User: What surface does this antibody Fv cover on its target, a DUF2249 domain-containing protein from Pseudomonadota?

Target: MNDLLDLRALPAPEPMERVLDALDSLADGARLRVLLAREPHPLYGILARTGYRWRSEWQDDGCLVTIARNA

Starting design: VH: QVQLVQSGAEVKKPGASVKVSCKASGYLSPTFMMNWMRQAPGQGLEWMGWIFKSNSMTTYADKFQGRVTFTLDTSISTAYMELSRLRSDDTAVYYCARDDFDMDAPDKKVIWGQGTLVTVSS VL: DVVMTQSPLSLPVTLGQPASISCRSSQSVLSDNGINFLHWYLQKPGQSPQLLIYEASNRASGVPDRFSGSGSGTDFTLKISRVEAEDVGVYYCMQDFNRRPTFGQGTKLEIK

Computed backbone of the complex, before any changes:
């Protein structure tokens, strides 16, 4: 099953809202993969404060962010 | 231009509670985190916690857990901080600070209120 | 809690001279994707704090280019290339990586 959430076509603020909704339902040990039109620096501040770890990876047409709860 | 305006200074007795308001005006990102800090006279800044959405997305610093409550009234763009069982060492200037999370913004912005002096005296 | 230690705590400076403030964190504030969650604030006399530098080295909007930040992981530096009278105040470093933001003790910059 593909766990990728592709949000590149959505206008602000909807990409942020969709990521936060997905994180609310993220099971312990699961990962959320999100594809965004640009590097989401504002999201990183939220993730750091709310107990997540993440990695980001630039692609030709977007930023892929993989998010998991901290252990 | 975004501004945060806090309620006026308060003088309280030990054991009382205080509720400080923080009203936002101007264009506001719908995604934000409201932080509360305080600063005792002549001392540094101390983080008290933040509220992101009502209920489950509130975090309080351990020191204030059980004594502080943050709330939001989105209909009037106002955040509240209530601190109970006040002690003389709660005398401080209390600040709200808004982190806007706008993915379209070119740089980070954090907007602070003007501060609210709360004096707790016996 | 992550302890943020600033040095010096008092910094008298002659107008037009450089100034440097150090901040050390007890734990790394560098994320896996290479972002340092270390920020600098200035609190001018009688005012609320204002953001100067975010993520170690980025100047906030409206901050003069005489302010610069550097460092990574646990050791950070704020520099002012030429101190002006309006730079007087207390400088704080702050981290927000480890769930609970914490501030340094502050560095009071004064004109000598």
């Amino acid at each position: 099953m593909n766990d990728l959430l592709d949000l590149r076509a959505l206008p602000a603020p909807e990409p942020m809202e969709r990521v936060l909704d997905a994180l609310d339902s993220l099971a312990d040990g699961a990962r959320l993969r999100v594809l965004l039109a640009r590097e989401p620096h504002p999201l990183y501040g939220i993730l750091a404060r709310t107990g997540y770890r993440w990695r980001s990876e630039w692609q030709d047409d977007g930023c892929l962010v993989t998010i998991a709860r901290n252990a | 231009q975004v501004q945060l305006v806090q309620s006026g200074a308060e003088v309280k007795k030990p054991g009382a509670s205080v509720k400080v308001s923080c009203k936002a005006s101007g264009y506001l990102s719908p995604t934000f985190m409201m932080n509360w800090m305080r600063q005792a006279p002549g001392q540094g800044l101390e983080w008290m916690g933040w509220i992101f959405k009502s209920n489950s997305m509130t975090t309080y610093a351990d020191k204030f857990q059980g004594r502080v409550t943050f709330t939001l009234d989105t209909s009037i763009s106002t955040a509240y901080m209530e601190l109970s069982r006040l002690r003389s060492d709660d005398t401080a200037v209390y600040y709200c600070a808004r982190d806007d999370f706008d993915m379209d913004a070119p740089d980070k912005k954090v907007i602070w209120g003007q501060g609210t002096l709360v004096t707790v005296s016996s | 809690d992550v302890v943020m230690t600033q040095s010096p705590l008092s910094l008298p400076v002659t107008l037009g001279q450089p100034a440097s403030i150090s901040c050390r964190s007890s734990q790394s504030v560098l994320s896996d994707n290479g972002i340092n969650f270390l920020h600098w604030y200035l609190q001018k006399p009688g005012q609320s704090p204002q953001l100067l530098i975010y993520e170690a080295s980025n100047r906030a909007s409206g901050v003069p280019d005489r302010f610069s930040g550097s460092g990574s992981g646990t050791d950070f530096t704020l520099k002012i290339s030429r101190v002006e009278a309006e730079d007087v105040g207390v400088y704080y470093c702050m981290q927000d990586f480890n769930r609970r933001p914490t501030f340094g003790q502050g560095t009071k910059l004064e004109i000598k």

Advisor: It covers a largely helical face, including M16, L20 and much of H41 to T50, plus nearby loops and the strand carrying W54. All structures and binding effects here are computed predictions, not measurements. Numbering is sequential along each chain, and binder residues carry a VH or VL label.

User: The first round changes VL N to Y at position 33, where asparagine hydrogen-bonds to target W54 and S56. What happens?

Advisor: Predicted affinity is lower. Tyrosine touches target E39, Y44, W54 and S56 and hydrogen-bonds to E39, which apparently fails to compensate for the lost bonds to the strand. The start remains the current lead.

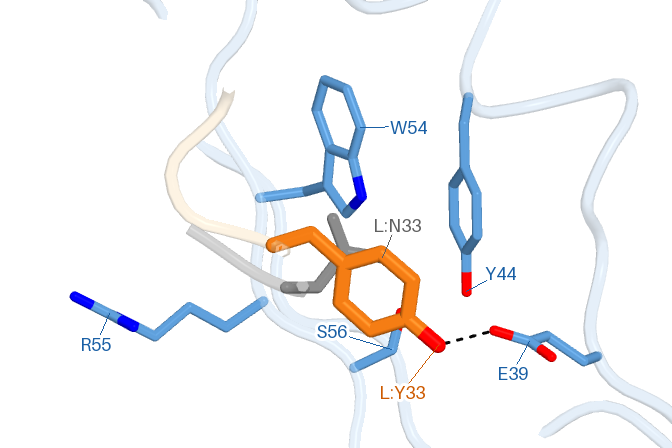
VL N to Y at position 33, with the old side chain gray, the new one orange, and target E39, Y44, W54, R55 and S56 blue. Dashes in these pictures mark polar contacts in a single prediction; some don't hold up in repeat predictions, and the text doesn't count them.

User: VH D99 forms a salt bridge with target R49. What about D to E at position 99?

Advisor: Predicted binding is about the same, so aspartate stays. Glutamate keeps the bridge, suggesting that either length of acid fits. Elsewhere, VL D32 gains a salt bridge to target R55.

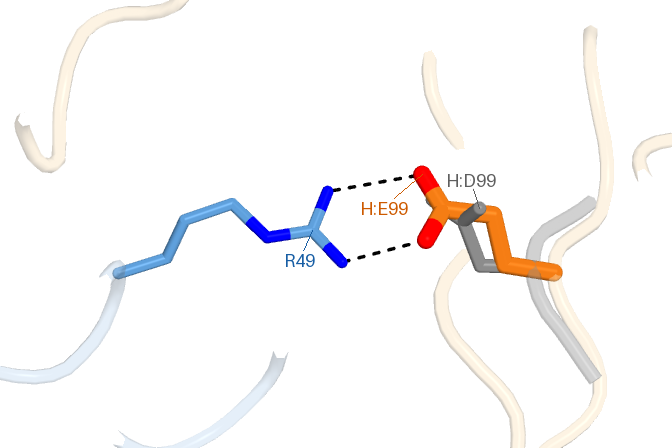
VH D to E at position 99, beside target R49.

User: And VL S to M at position 31, which rests against target W54?

Advisor: This is predicted to diminish binding and is dropped. Methionine still meets W54, but VL N33 loses its hydrogen bonds to the strand. The added bulk probably disturbs the loop, outweighing new contacts elsewhere with target L43 and R49.

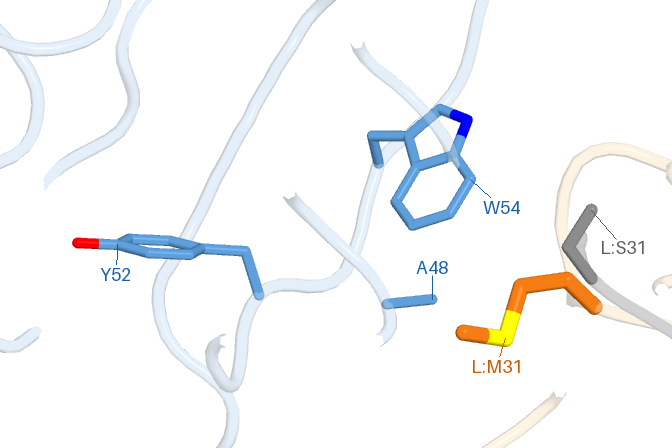
VL S to M at position 31, with target A48, Y52 and W54.

User: VL D96 lies against target R49 in a salt bridge. How does D to N at position 96 fare?

Advisor: Predicted affinity hardly moves, and the current lead stands. Neutral asparagine only grazes target A48 and R49. This bridge seems dispensable, perhaps because VH D99 also pairs with that arginine.

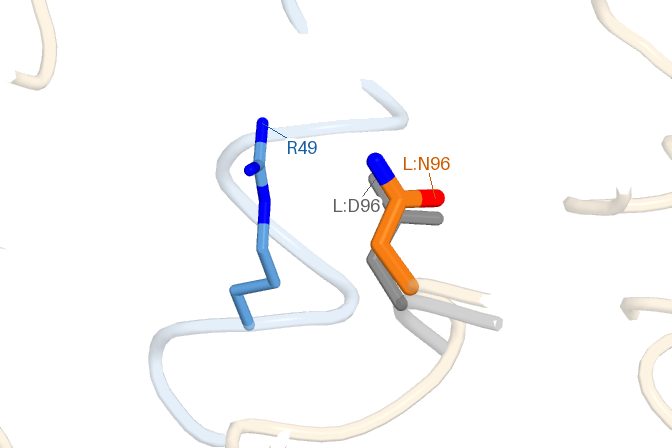
VL D to N at position 96, near target R49.

User: What of VL F to L at position 97, where the ring brushes target A48 and W54?

Advisor: The variant is predicted to bind about as well and is not kept. Leucine skims A48, and VL N33 loses its bond to target S56. The ring probably contributes little.

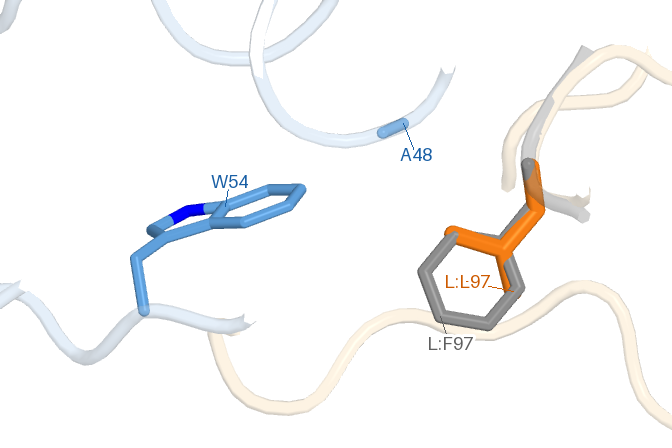
VL F to L at position 97, with target A48 and W54.

User: VL A60 has no consistent contact with the target. What does A to L at position 60 do?

Advisor: It is predicted to boost binding and joins the current lead. Leucine has no stable target contact either, so the contacts don't explain the gain.

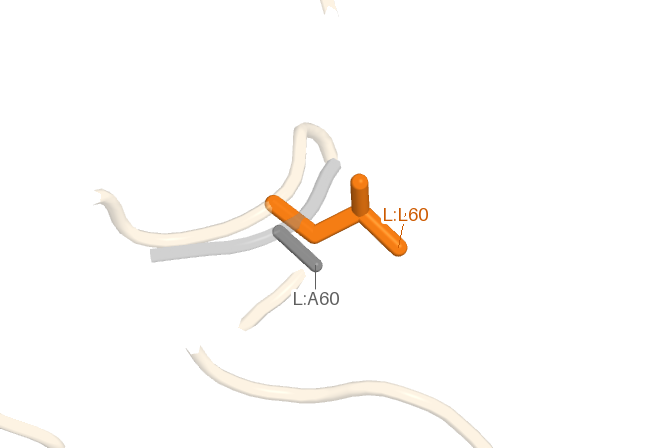
VL A to L at position 60, with no target residue near enough to draw.

User: VH F52 sits against target L20 and I46. What follows from F to Y at position 52?

Advisor: Predicted binding is much weaker, so phenylalanine stays. Tyrosine keeps L20 but loses I46, while VH T31 picks up target E17. A hydroxyl is costly to bury and may push the ring off this hydrophobic patch.

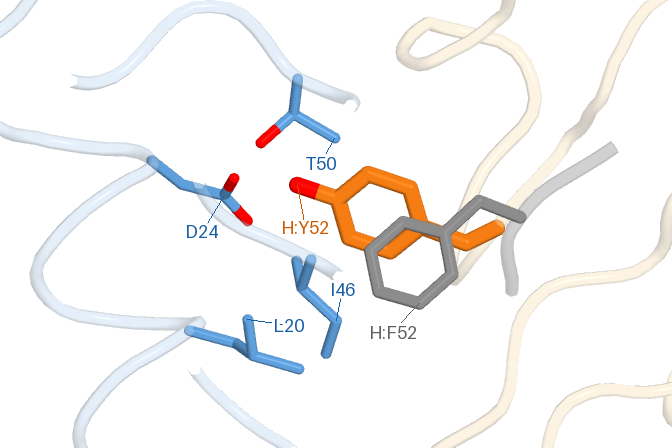
VH F to Y at position 52, among target L20, D24, I46 and T50.

User: How about VH M to E at position 57, which lightly contacts target T50?

Advisor: Predicted affinity is higher, and the replacement carries forward. Glutamate also just grazes T50, but VH F52 gains contact with that threonine and VH W50 shifts from it to target R49. VL D96 loses its salt bridge. The rearranged aromatic contacts may account for the gain.

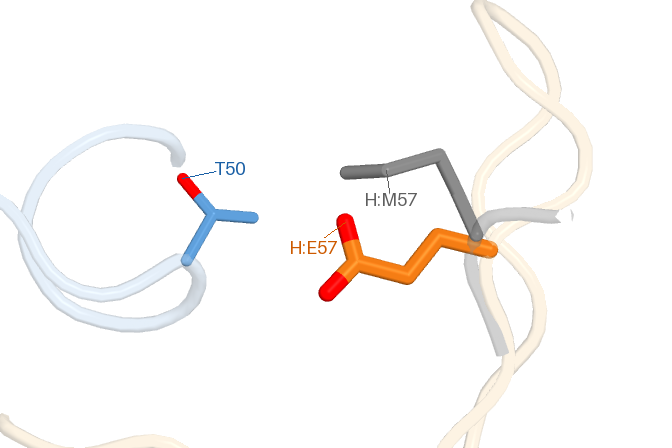
VH M to E at position 57, next to target T50.

User: On this background, what does VH D to E at position 99 do, given the aspartate's bridge to target R49?

Advisor: Expected affinity is again essentially unchanged, and aspartate remains. The bridge persists, so charge seems to count for more than length.

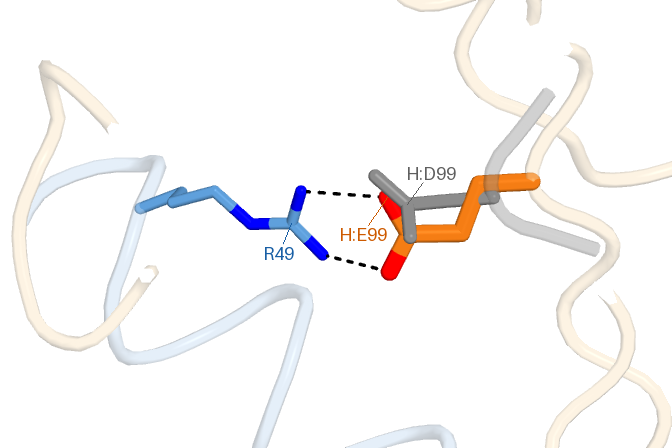
VH D to E at position 99, shown with target R49.

User: VH F101 presses against target P42 and I46. What about F to V at position 101?

Advisor: That is expected to reduce affinity sharply and is set aside. Valine touches both, plus target M16. Other binder residues gain contacts with target A12, L43 and I46, while VL N33 loses its bond to W54. A small branched side chain probably cannot fill the ring's space.

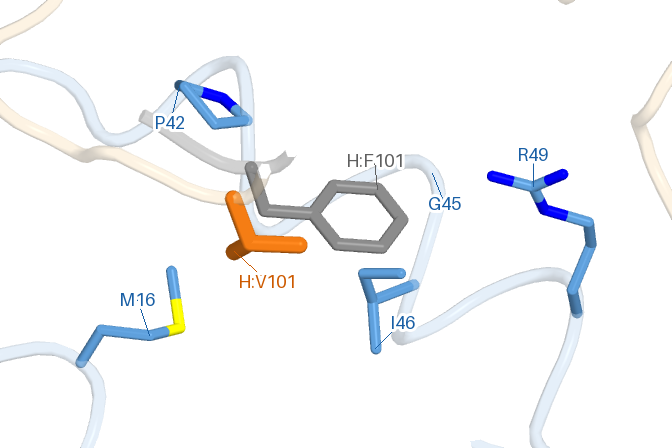
VH F to V at position 101, with target M16, P42, G45, I46 and R49.

User: And VH F to Y at position 101, starting from the same contacts?

Advisor: Predicted binding holds level, so the current lead is retained. Tyrosine keeps target P42 and I46, and R49 gains contacts with VH N35, VL D96 and VL P101 and is no longer close to the like charge of VH K108. This site appears to want a ring, with or without a hydroxyl.

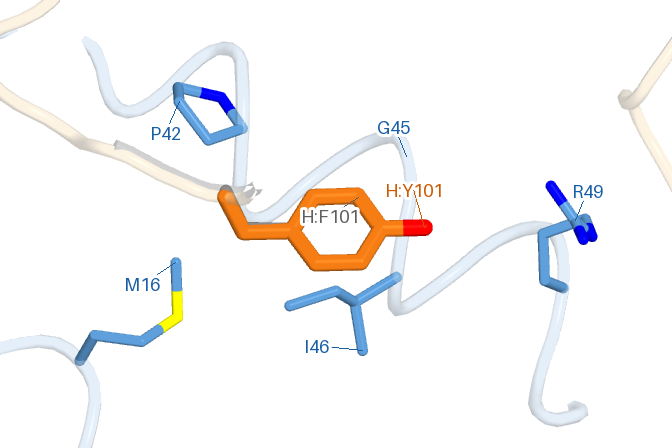
VH F to Y at position 101, with target M16, P42, G45, I46 and R49.

User: VH T31 contacts target M16. How does the round with T to I at position 31 go?

Advisor: The variant is predicted to bind worse, and threonine stays. Isoleucine reaches target E17 and L20 as well as M16, and VL D96 regains its bridge. Crowding charged E17 with hydrocarbon may be costly, but the contacts give no clear explanation.

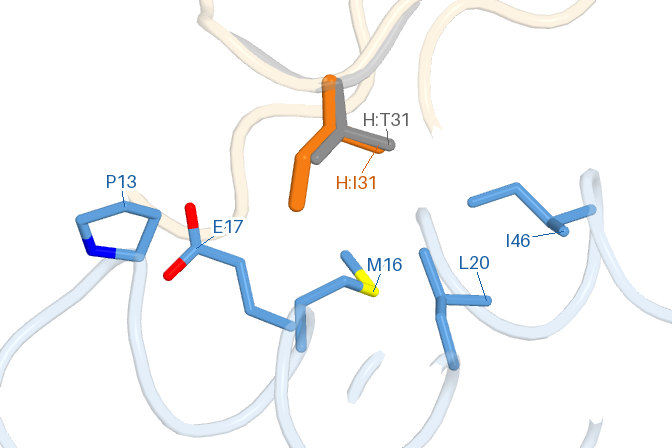
VH T to I at position 31, near target P13, M16, E17, L20 and I46.

User: What about VH S to H at position 54, where serine only skims target L20?

Advisor: Predicted binding is stronger, and this becomes the current lead. Histidine lies against L20 and hydrogen-bonds to target D24. Its polar ring likely suits this border between hydrophobic and acidic surface.

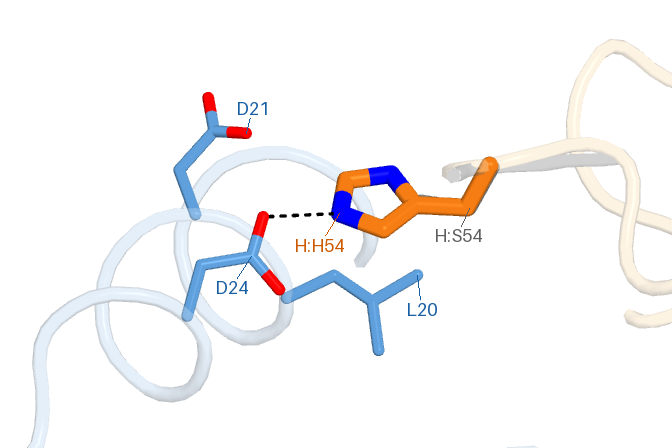
VH S to H at position 54, with target L20, D21 and D24.

User: VH M103 nestles among target M16, L36, P40 and P42. What does M to L at position 103 change?

Advisor: Predicted affinity is similar, so methionine is kept. Leucine trades target L36 for P15 and holds the rest, suggesting that either hydrophobic shape fits.

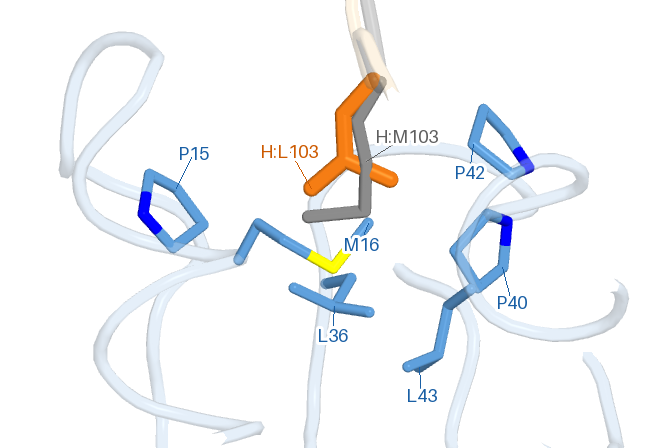
VH M to L at position 103, among target P15, M16, L36, P40, P42 and L43.

User: And VH N to R at position 55, which is in glancing contact with target D24?

Advisor: Modelled binding shows little change, and the replacement is not adopted. Arginine forms salt bridges with target D21 and D24, but the cost of shedding water and ordering a long side chain may cancel their benefit.

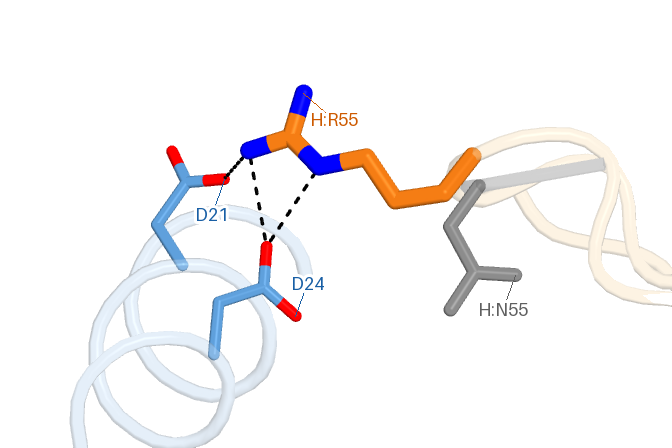
VH N to R at position 55, beside target D21 and D24.

User: VL F37 lies against target Y44, A48 and W54. What happens with F to T at position 37?

Advisor: It is expected to reduce affinity, so the ring stays. Threonine makes no lasting target contact, and VL E55 loses its hydrogen bond to target H41, although VH D104 gains contact with target A12. Threonine is probably too short to reach this aromatic patch.

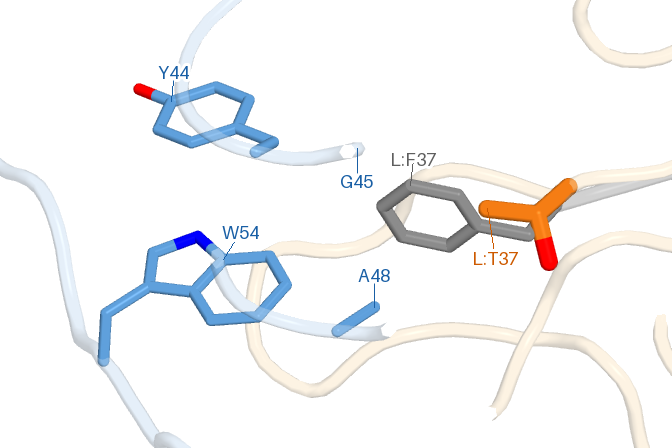
VL F to T at position 37, with target Y44, G45, A48 and W54.

User: Which design ranks highest overall?

Advisor: The one combining VL A to L at position 60, VH M to E at position 57 and VH S to H at position 54. It is predicted to bind far better than the start, with a confidently modelled interface.

Its sequence: VH: QVQLVQSGAEVKKPGASVKVSCKASGYLSPTFMMNWMRQAPGQGLEWMGWIFKHNSETTYADKFQGRVTFTLDTSISTAYMELSRLRSDDTAVYYCARDDFDMDAPDKKVIWGQGTLVTVSS VL: DVVMTQSPLSLPVTLGQPASISCRSSQSVLSDNGINFLHWYLQKPGQSPQLLIYEASNRLSGVPDRFSGSGSGTDFTLKISRVEAEDVGVYYCMQDFNRRPTFGQGTKLEIK

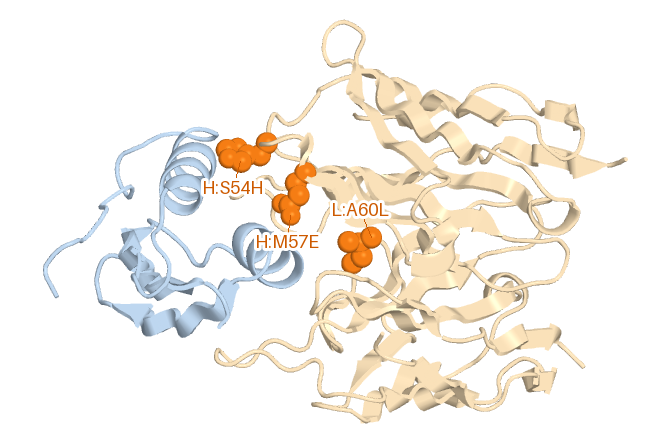
The whole final complex, with the target pale blue, the binder pale orange and side chains that differ from the start as orange spheres.

User: What does this target want from a binder?

Advisor: The predictions favor rings on its hydrophobic patches: phenylalanine at VH 52 against L20 and I46, phenylalanine or tyrosine at VH 101 against P42 and I46, and phenylalanine at VL 37 against Y44, A48 and W54. Methionine or leucine serves at VH 103, and either acid at VH 99 pairs with target R49.

Around these, they favor histidine at VH 54 for target D24, and small serine at VL 31 with asparagine at VL 33 for the strand. Glutamate at VH 57 and leucine at VL 60 are also preferred, for less clear reasons.

They disfavor a hydroxyl on the VH 52 ring, small side chains at VH 101 or VL 37, and the bulkier residues tried at VH 31, VL 31 and VL 33. Extra contacts or salt bridges alone do not ensure higher predicted affinity.